How can a small protein grip a surface where greasy side chains sit among charged and polar ones? That is the problem posed by this site on the phosphocarrier protein HPr from Microbacteriaceae. Its helices and loops present leucine, valine and methionine alongside arginine, histidine and serine. Covering nonpolar atoms is generally favorable, whereas burying a polar group without a partner carries a cost.

Everything said here about binding comes from computed structures and outcomes, with nothing measured.

Target sequence: MTRASQTVVVVNPSGLHARPATELSRLAGSLESSVQIAARGRSVNGASVLGVMSLGIGRGDEIEVTCDGPTADIDLDTLITAVESGLGESLS

Starting binder sequence: QRPSSEEDREFAEEMLQMILEELAEAAENGSISPEFLKQAARLLEYNPDPEETLKRLFRFIAEEGSEEVQQRIAERADEAAINYLAQ

Backbone model:
Amino acid sequence: MTRASQTVVVVNPSGLHARPATELSRLAGSLESSVQIAARGRSVNGASVLGVMSLGIGRGDEIEVTCDGPTADIDLDTLITAVESGLGESLS
Amino acid sequence: QRPSSEEDREFAEEMLQMILEELAEAAENGSISPEFLKQAARLLEYNPDPEETLKRLFRFIAEEGSEEVQQRIAERADEAAINYLAQ
């Protein structure tokens, strides 16, 4: 089993509100790895929209994404790319 | 802060309604105290923005709810999220 971890800045204008939080949690739940999202000294299940929204993440905040599983490096890259791209939200 | 569309705001309102219904049922069944439900309901009094209310409610449940309540609400929220994305 492999563990991979990286920080990323949330770029969404309203942070991880319901729509991007939903996109993140569904993506995380679709991956082989177990996914944790950490911020402000708390860590939550990345596949849980309750957990993700409970972090209170706003625009410009850093989150730490941790993947644990045989494809952790690939899954982490998928998640980081999605966060950097705005999780389906327009960023202009 | 600002919702991306009226549809996103409506989704947040619907998710909020579903979560409150689940909490009310849990209180009726004795799974949560009436006091816990009362505290959750106070979060609605101060914030007309459903996105901010959801964030605060979920934080309250994550910090103050029993493992059973957290699991129950997490499952309900995940169901709502699946339905939202399927549209």

The binder approaches the target with helices 1, 3 and 4. Mutations always refer to the binder, and the target's residues are identified as such. Each variant is built on and compared with the running best, initially the starting design.

## Variant 1

What happens when Tyr84Phe removes a hydroxyl from helix 4?

Result: The mutation is predicted to be neutral, and the running best stands. Tyr84 lies against target Arg19 and hydrogen-bonds to it, while phenylalanine only grazes that arginine. The hydrogen bond therefore seems to contribute little.

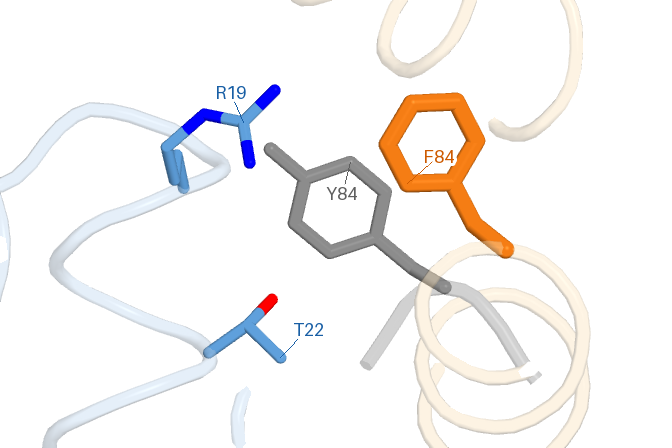
Tyr84Phe near target Arg19 and Thr22, with the old side chain gray, the new one orange and target residues blue, as in all close-ups. In every panel, a dashed line is a polar contact in that particular model; a bond that most other predictions lack is treated as absent in the text.

## Variant 2

How does the binder fare with Arg59Asp in helix 3 and Ile73Val in helix 4?

Result: The pair is expected to hurt badly and is dropped. Arg59 rests on target Ser54, close to the like charge of target Arg42, and Ile73 contacts target Leu50. Aspartate might seem a better neighbor for arginine, but the variant has no reliable pose, so neither its contacts nor the culprit can be established.

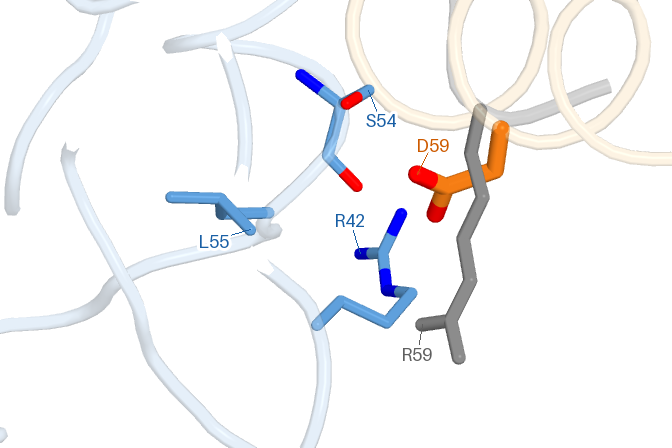
Arg59Asp near target Arg42, Ser54 and Leu55, with the variant superimposed on the earlier design's pose.

## Variant 3

What follows from combining Ser5Glu in helix 1 with Phe58Leu in helix 3?

Result: The prediction is deleterious, so neither mutation is kept. Ser5 has no consistent target contact, whereas Phe58 covers target Leu50, Met53 and Ser54. Leucine may fit that patch poorly, but the variant's placement is uncertain and the added charge could also matter.

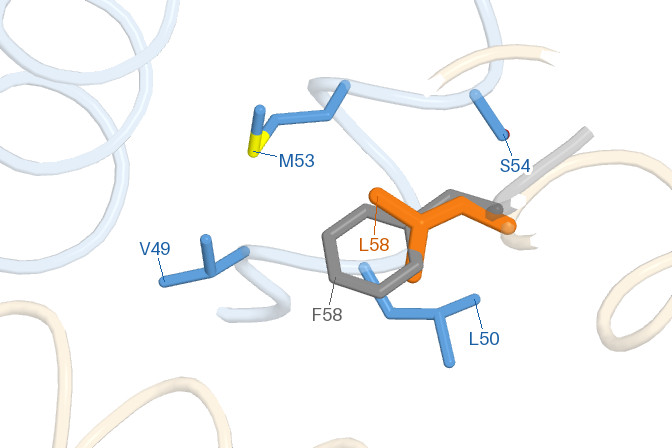
Phe58Leu beside target Val49, Leu50, Met53 and Ser54.

## Variant 4

Two alanines grow: what do Ala62Val in helix 3 and Ala74Asn in helix 4 do?

Result: Together they are predicted to be beneficial, and both enter the running best. Valine settles against target Leu50 and Ser54, which Ala62 hardly reaches. Asn74 retains the alanine's contact with target Leu50, adds packing and hydrogen bonding to target Ser48, and hydrogen-bonds to the backbone of target Val49 and Leu50. An amide plausibly suits the start of this target helix, where backbone groups need partners.

Elsewhere, binder Ile61 takes up contact with target Leu50 as binder Ile73 loses it, and binder Asp78 gives up its hydrogen bond to the backbone of target Val49. Neither mutation can be credited alone.

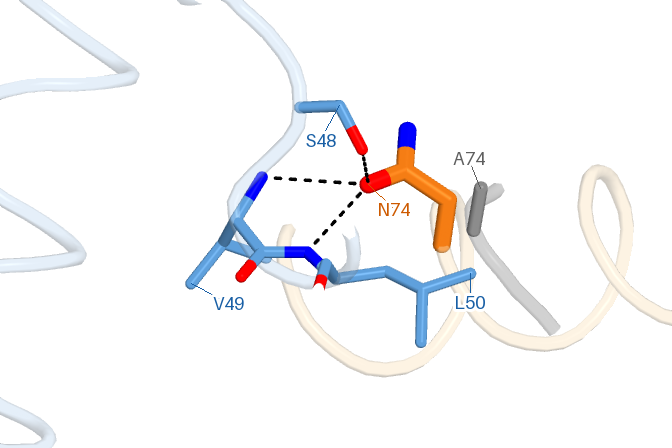
Ala74Asn beside target Ser48, Val49 and Leu50.

## Variant 5

What is the effect of Glu51Arg in helix 3 together with Leu85Ile in helix 4?

Result: A strongly deleterious effect is predicted, and both are discarded. Glu51 hydrogen-bonds to target His17 and the backbone of target Ala18, while Leu85 only skims target Arg19, Glu23 and Arg26. Arginine cannot accept hydrogen bonds as a carboxylate does, making it the likelier cause, though no dependable pose emerges to support this.

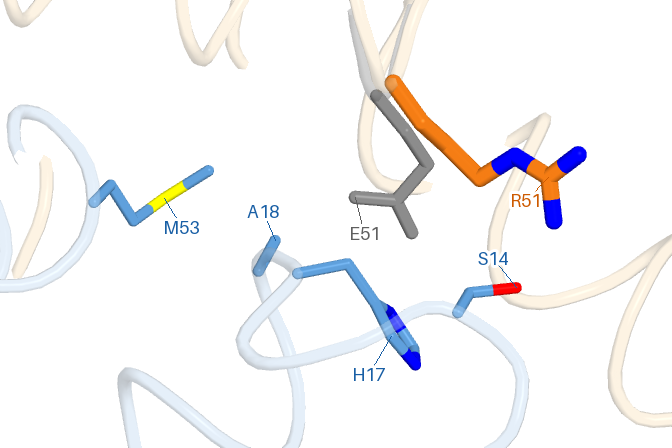
Glu51Arg near target Ser14, His17, Ala18 and Met53.

## Variant 6

Does moving a side-chain branch, through Ile82Leu in helix 4, matter?

Result: It is expected to make little difference and is not adopted. Leucine leans on target Arg26, which isoleucine only brushes. Arginine's carbon chain can accept nonpolar packing, but this extra contact brings no evident gain.

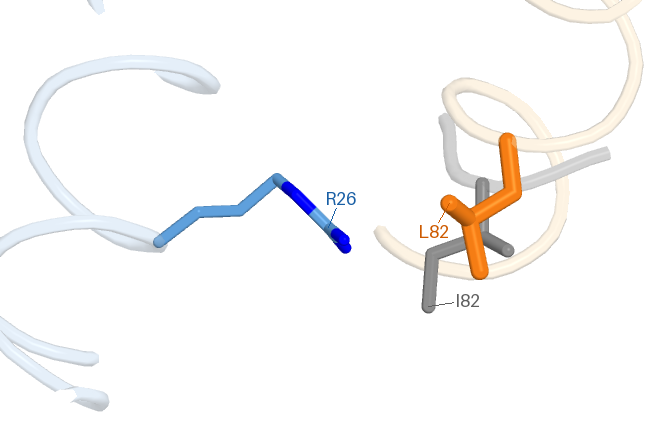
Ile82Leu beside target Arg26.

## Variant 7

What comes of Phe11Tyr in helix 1 paired with Glu51Ile?

Result: The combination is predicted to be highly deleterious, leaving the running best unchanged. Phe11 spans target Ala18, Arg19 and Thr22, but tyrosine keeps only the alanine contact. Ile51 still touches target His17, yet cannot form glutamate's hydrogen bonds. Binder Lys55 gains bonds to the backbone of target Ser14 and Ile57, apparently without compensating. Both substitutions tried at position 51 remove a hydrogen-bond acceptor, although each has a companion mutation.

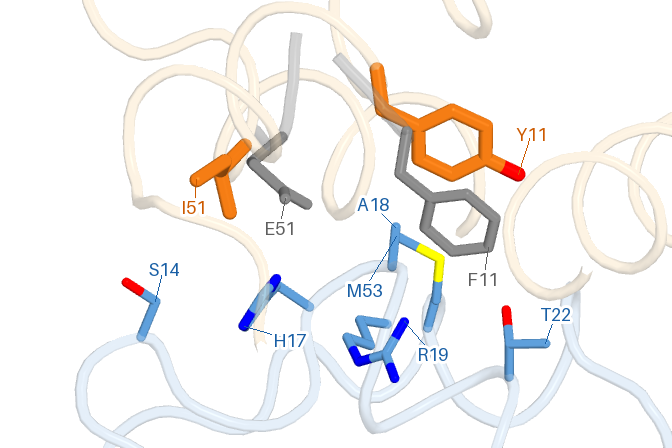
Phe11Tyr and Glu51Ile near target His17, Ala18, Arg19 and Thr22.

## Variant 8

What happens when Phe58Ala trims a ring down to a methyl group?

Result: The change is predicted to be neutral, and Phe58 stays. Alanine still contacts target Leu50, Met53 and Ser54. Binder Ile73 regains contact with target Leu50, while binder Asn74 stops packing against it. The ring appears dispensable, perhaps because neighbors adjust, so size alone cannot explain the earlier variant carrying leucine here.

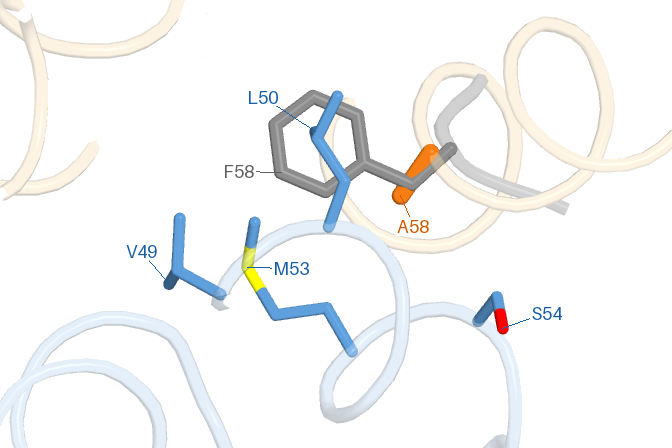
Phe58Ala beside target Val49, Leu50, Met53 and Ser54.

## Variant 9

How do Ser4Arg in helix 1 and Lys55Gln in helix 3 affect the design?

Result: They are expected to help, and both are carried forward. Ser4 has no regular partner, whereas Arg4 hydrogen-bonds to the backbone of target Gly88, despite approaching the like charge of target Arg19. Lys55 by now only grazes the target around His17 and Gly56, while glutamine rests against that glycine. A shorter, uncharged side chain may sit more easily there, but either mutation could supply the gain.

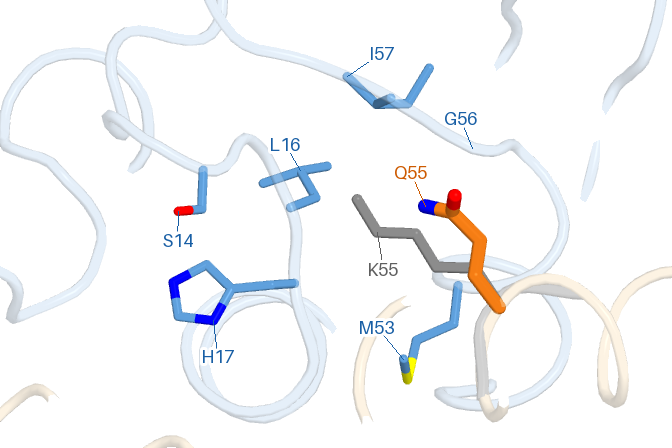
Lys55Gln near target Ser14, His17, Met53, Gly56 and Ile57.

## Variant 10

What do Phe58Lys and, in helix 4, Ala81Gln do together?

Result: This variant is predicted to be severely deleterious and is set aside. Phe58 sits on the patch formed by target Leu50, Met53 and Ser54, and Ala81 meets target Thr22. Burying lysine's charge or crowding the threonine could each be costly, but the pose is too uncertain to distinguish these explanations.

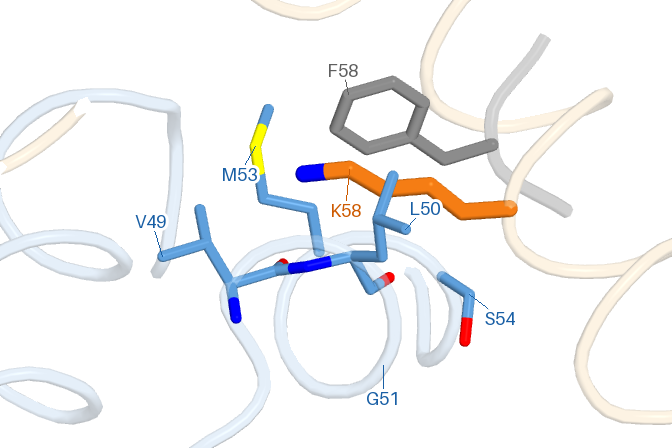
Phe58Lys near target Val49, Leu50, Met53 and Ser54.

## Variant 11

What does Asp78Met, exchanging a charge for a flexible nonpolar chain in helix 4, bring?

Result: The mutation is predicted to be beneficial and joins the running best. Having lost its backbone hydrogen bond, Asp78 makes only glancing contact with target Arg26 and Val49. Methionine packs against both, and binder Gln55 gains a hydrogen bond to the backbone of target Ser54. This mutation is tested alone, so it earns the credit. Covering the valine and the arginine's carbon chain seems more useful than holding an opposite charge nearby.

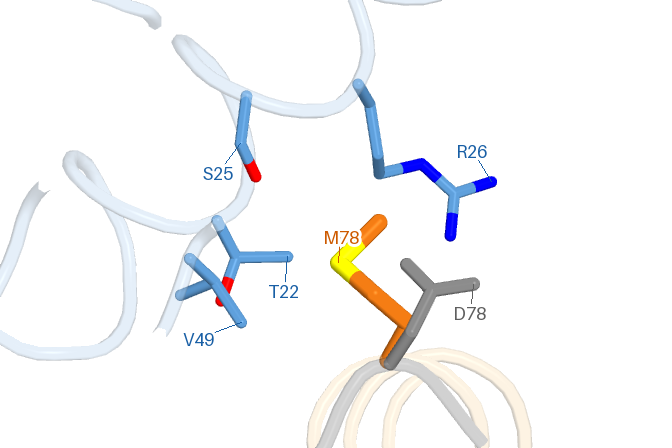
Asp78Met near target Thr22, Ser25, Arg26 and Val49.

## Variant 12

How does the binder respond when Phe11Leu and Tyr84Leu replace two aromatic rings?

Result: The pair is expected to hurt and is not retained. Position 11 shifts from target Arg19 and Thr22 to target Ala18 and Arg19, while position 84 loses its faint contact with that arginine. A new salt bridge from binder Glu7 to target Arg19 does not rescue the variant. As with tyrosine at position 11, the threonine contact disappears, which may contribute.

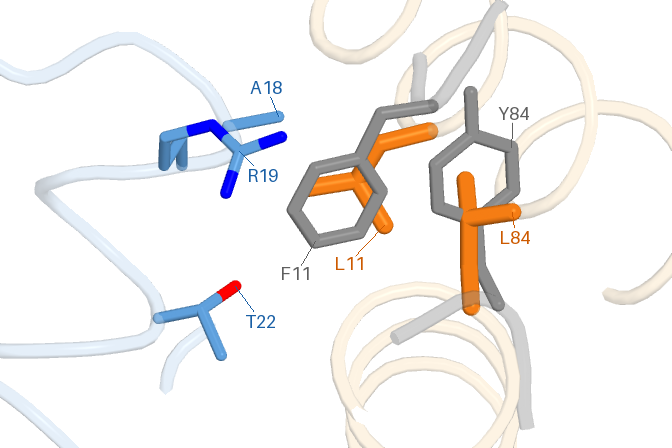
Phe11Leu and Tyr84Leu near target Ala18, Arg19 and Thr22.

## Variant 13

What happens when Phe58Leu is combined with Tyr84Ile?

Result: The predicted effect is strongly deleterious, and the running best holds. Leu58 keeps target Met53 and Ser54 but loses target Leu50, and Ile84 has no lasting contact. Binder Asp8 also loses its salt bridge to target Arg19, and binder Glu51 lets go of target His17. These distant losses suggest that the binder shifts as a whole, though either mutation might be responsible.

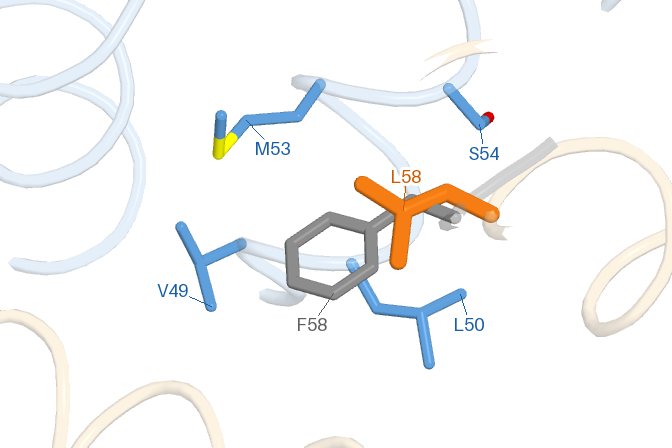
Phe58Leu near target Val49, Leu50, Met53 and Ser54.

## Variant 14

What is the consequence of Gln70Trp in helix 4?

Result: This single mutation is expected to hurt greatly and is rejected. Gln70 lies against target Leu50, which might seem to invite a hydrophobic replacement. With tryptophan, however, the binder finds no convincing placement. The rigid double ring may be too bulky among the side chains already surrounding that leucine.

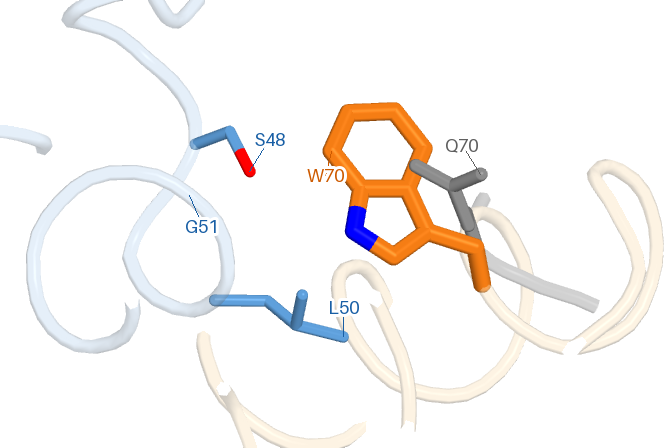
Gln70Trp near target Ser48, Leu50 and Gly51.

## Variant 15

Does Ile61Val, removing one carbon in helix 3, change anything?

Result: The prediction is neutral, so Ile61 remains. Both side chains contact target Leu50, suggesting that either branched nonpolar residue can do the job.

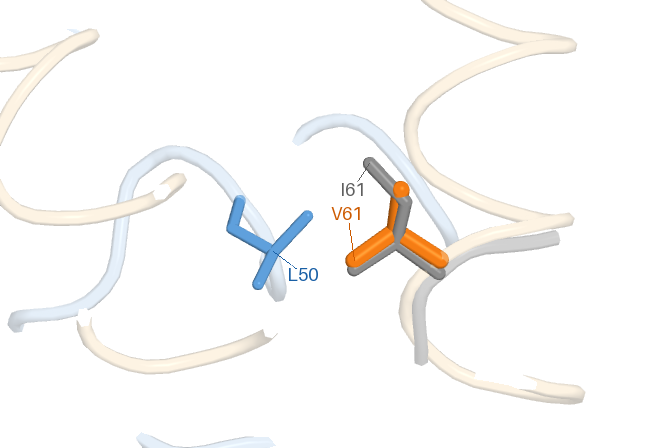
Ile61Val beside target Leu50.

## Variant 16

What if Ile61Val is accompanied by Ile73Val?

Result: Together they are predicted to be neutral, and neither is adopted. Position 61 still meets target Leu50, and position 73 only skims it with either side chain. This tolerance points toward Arg59Asp as the problem in Variant 2, although the surrounding design has since changed.

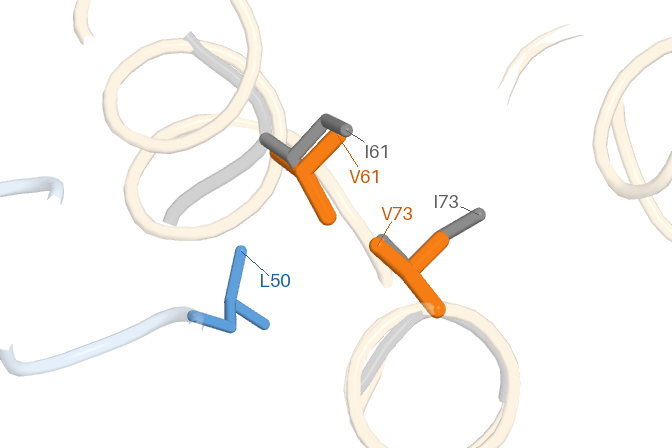
Ile61Val and Ile73Val near target Leu50.

## Variant 17

How do two tyrosines, Met15Tyr in helix 1 and Phe58Tyr, affect the interface?

Result: They are predicted to be very deleterious and are left behind. Met15 lightly touches target Thr22 and Met53, while Phe58 covers target Leu50, Met53 and Ser54. Extra bulk at position 15 or a buried hydroxyl at position 58 could interfere, but without a trustworthy pose the cause remains open.

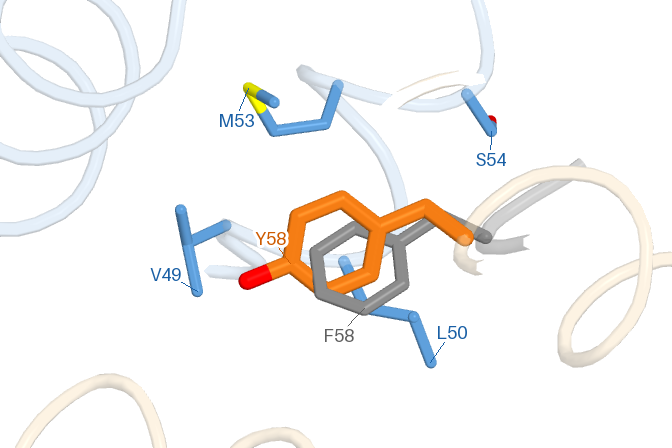
Phe58Tyr near target Val49, Leu50, Met53 and Ser54.

## Variant 18

What follows from Met15Ala together with Met78Lys?

Result: The combination is expected to hurt substantially and is not kept. Ala15 loses methionine's light contacts. Lys78 no longer packs on target Arg26 and scarcely reaches target Val49, and binder Phe11 stops packing against target Arg19. A positive charge plausibly fits poorly between an arginine and a valine, though the alanine may share the blame.

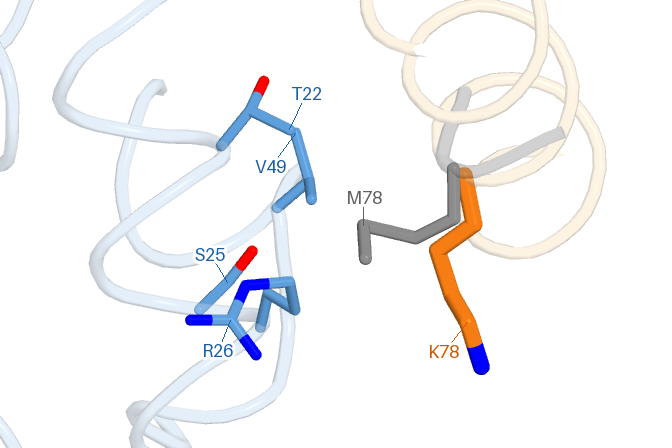
Met78Lys near target Thr22, Ser25, Arg26 and Val49.

## The overall best

The best design is Variant 11, which carries Ser4Arg, Lys55Gln, Ala62Val, Ala74Asn and Asp78Met. It is predicted to be a large improvement on the start, with a confidently modelled interface.

Final binder sequence: QRPRSEEDREFAEEMLQMILEELAEAAENGSISPEFLKQAARLLEYNPDPEETLQRLFRFIVEEGSEEVQQRINERAMEAAINYLAQ

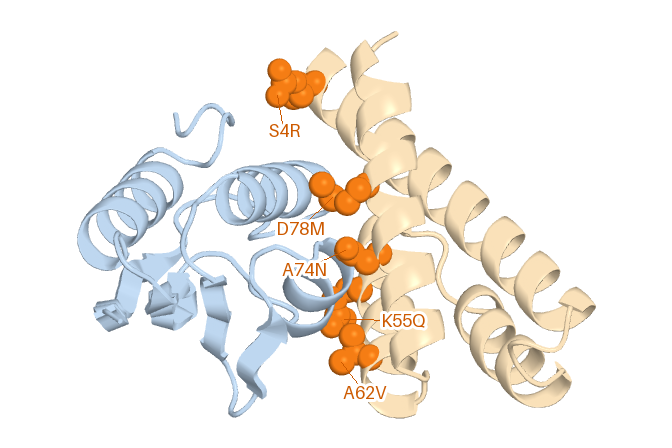
The whole final complex, with the target pale blue, the binder pale orange and side chains that differ from the start shown as orange spheres.

## What this target wants

The predictions favor nonpolar cover over target Val49, Leu50 and Met53. Binder Phe58, Ile61, Val62 and Gln70 surround the leucine, and binder Leu54 meets the methionine. Position 58 tolerates alanine and position 61 valine. The clearest single gain is methionine at position 78, reaching target Val49 and Arg26.

Around this patch, the predictions favor well-placed polar partners: binder Asn74 for target Ser48 and the adjoining backbone, binder Glu51 for target His17 and the Ala18 backbone, binder Gln55 for the backbone of target Ser54, and binder Asp8 for target Arg19. Binder Phe11 and Ala81 cover target Thr22. Support for these choices comes from modelled contacts and paired mutations, so their separate contributions are uncertain.

The clearest thing to avoid is tryptophan at position 70. Paired mutations also caution against replacing Glu51 or Phe11, placing leucine, lysine or tyrosine at position 58, and putting aspartate at 59 or lysine at 78. Near this target's arginines, the predictions suggest that shape and packing deserve as much attention as charge.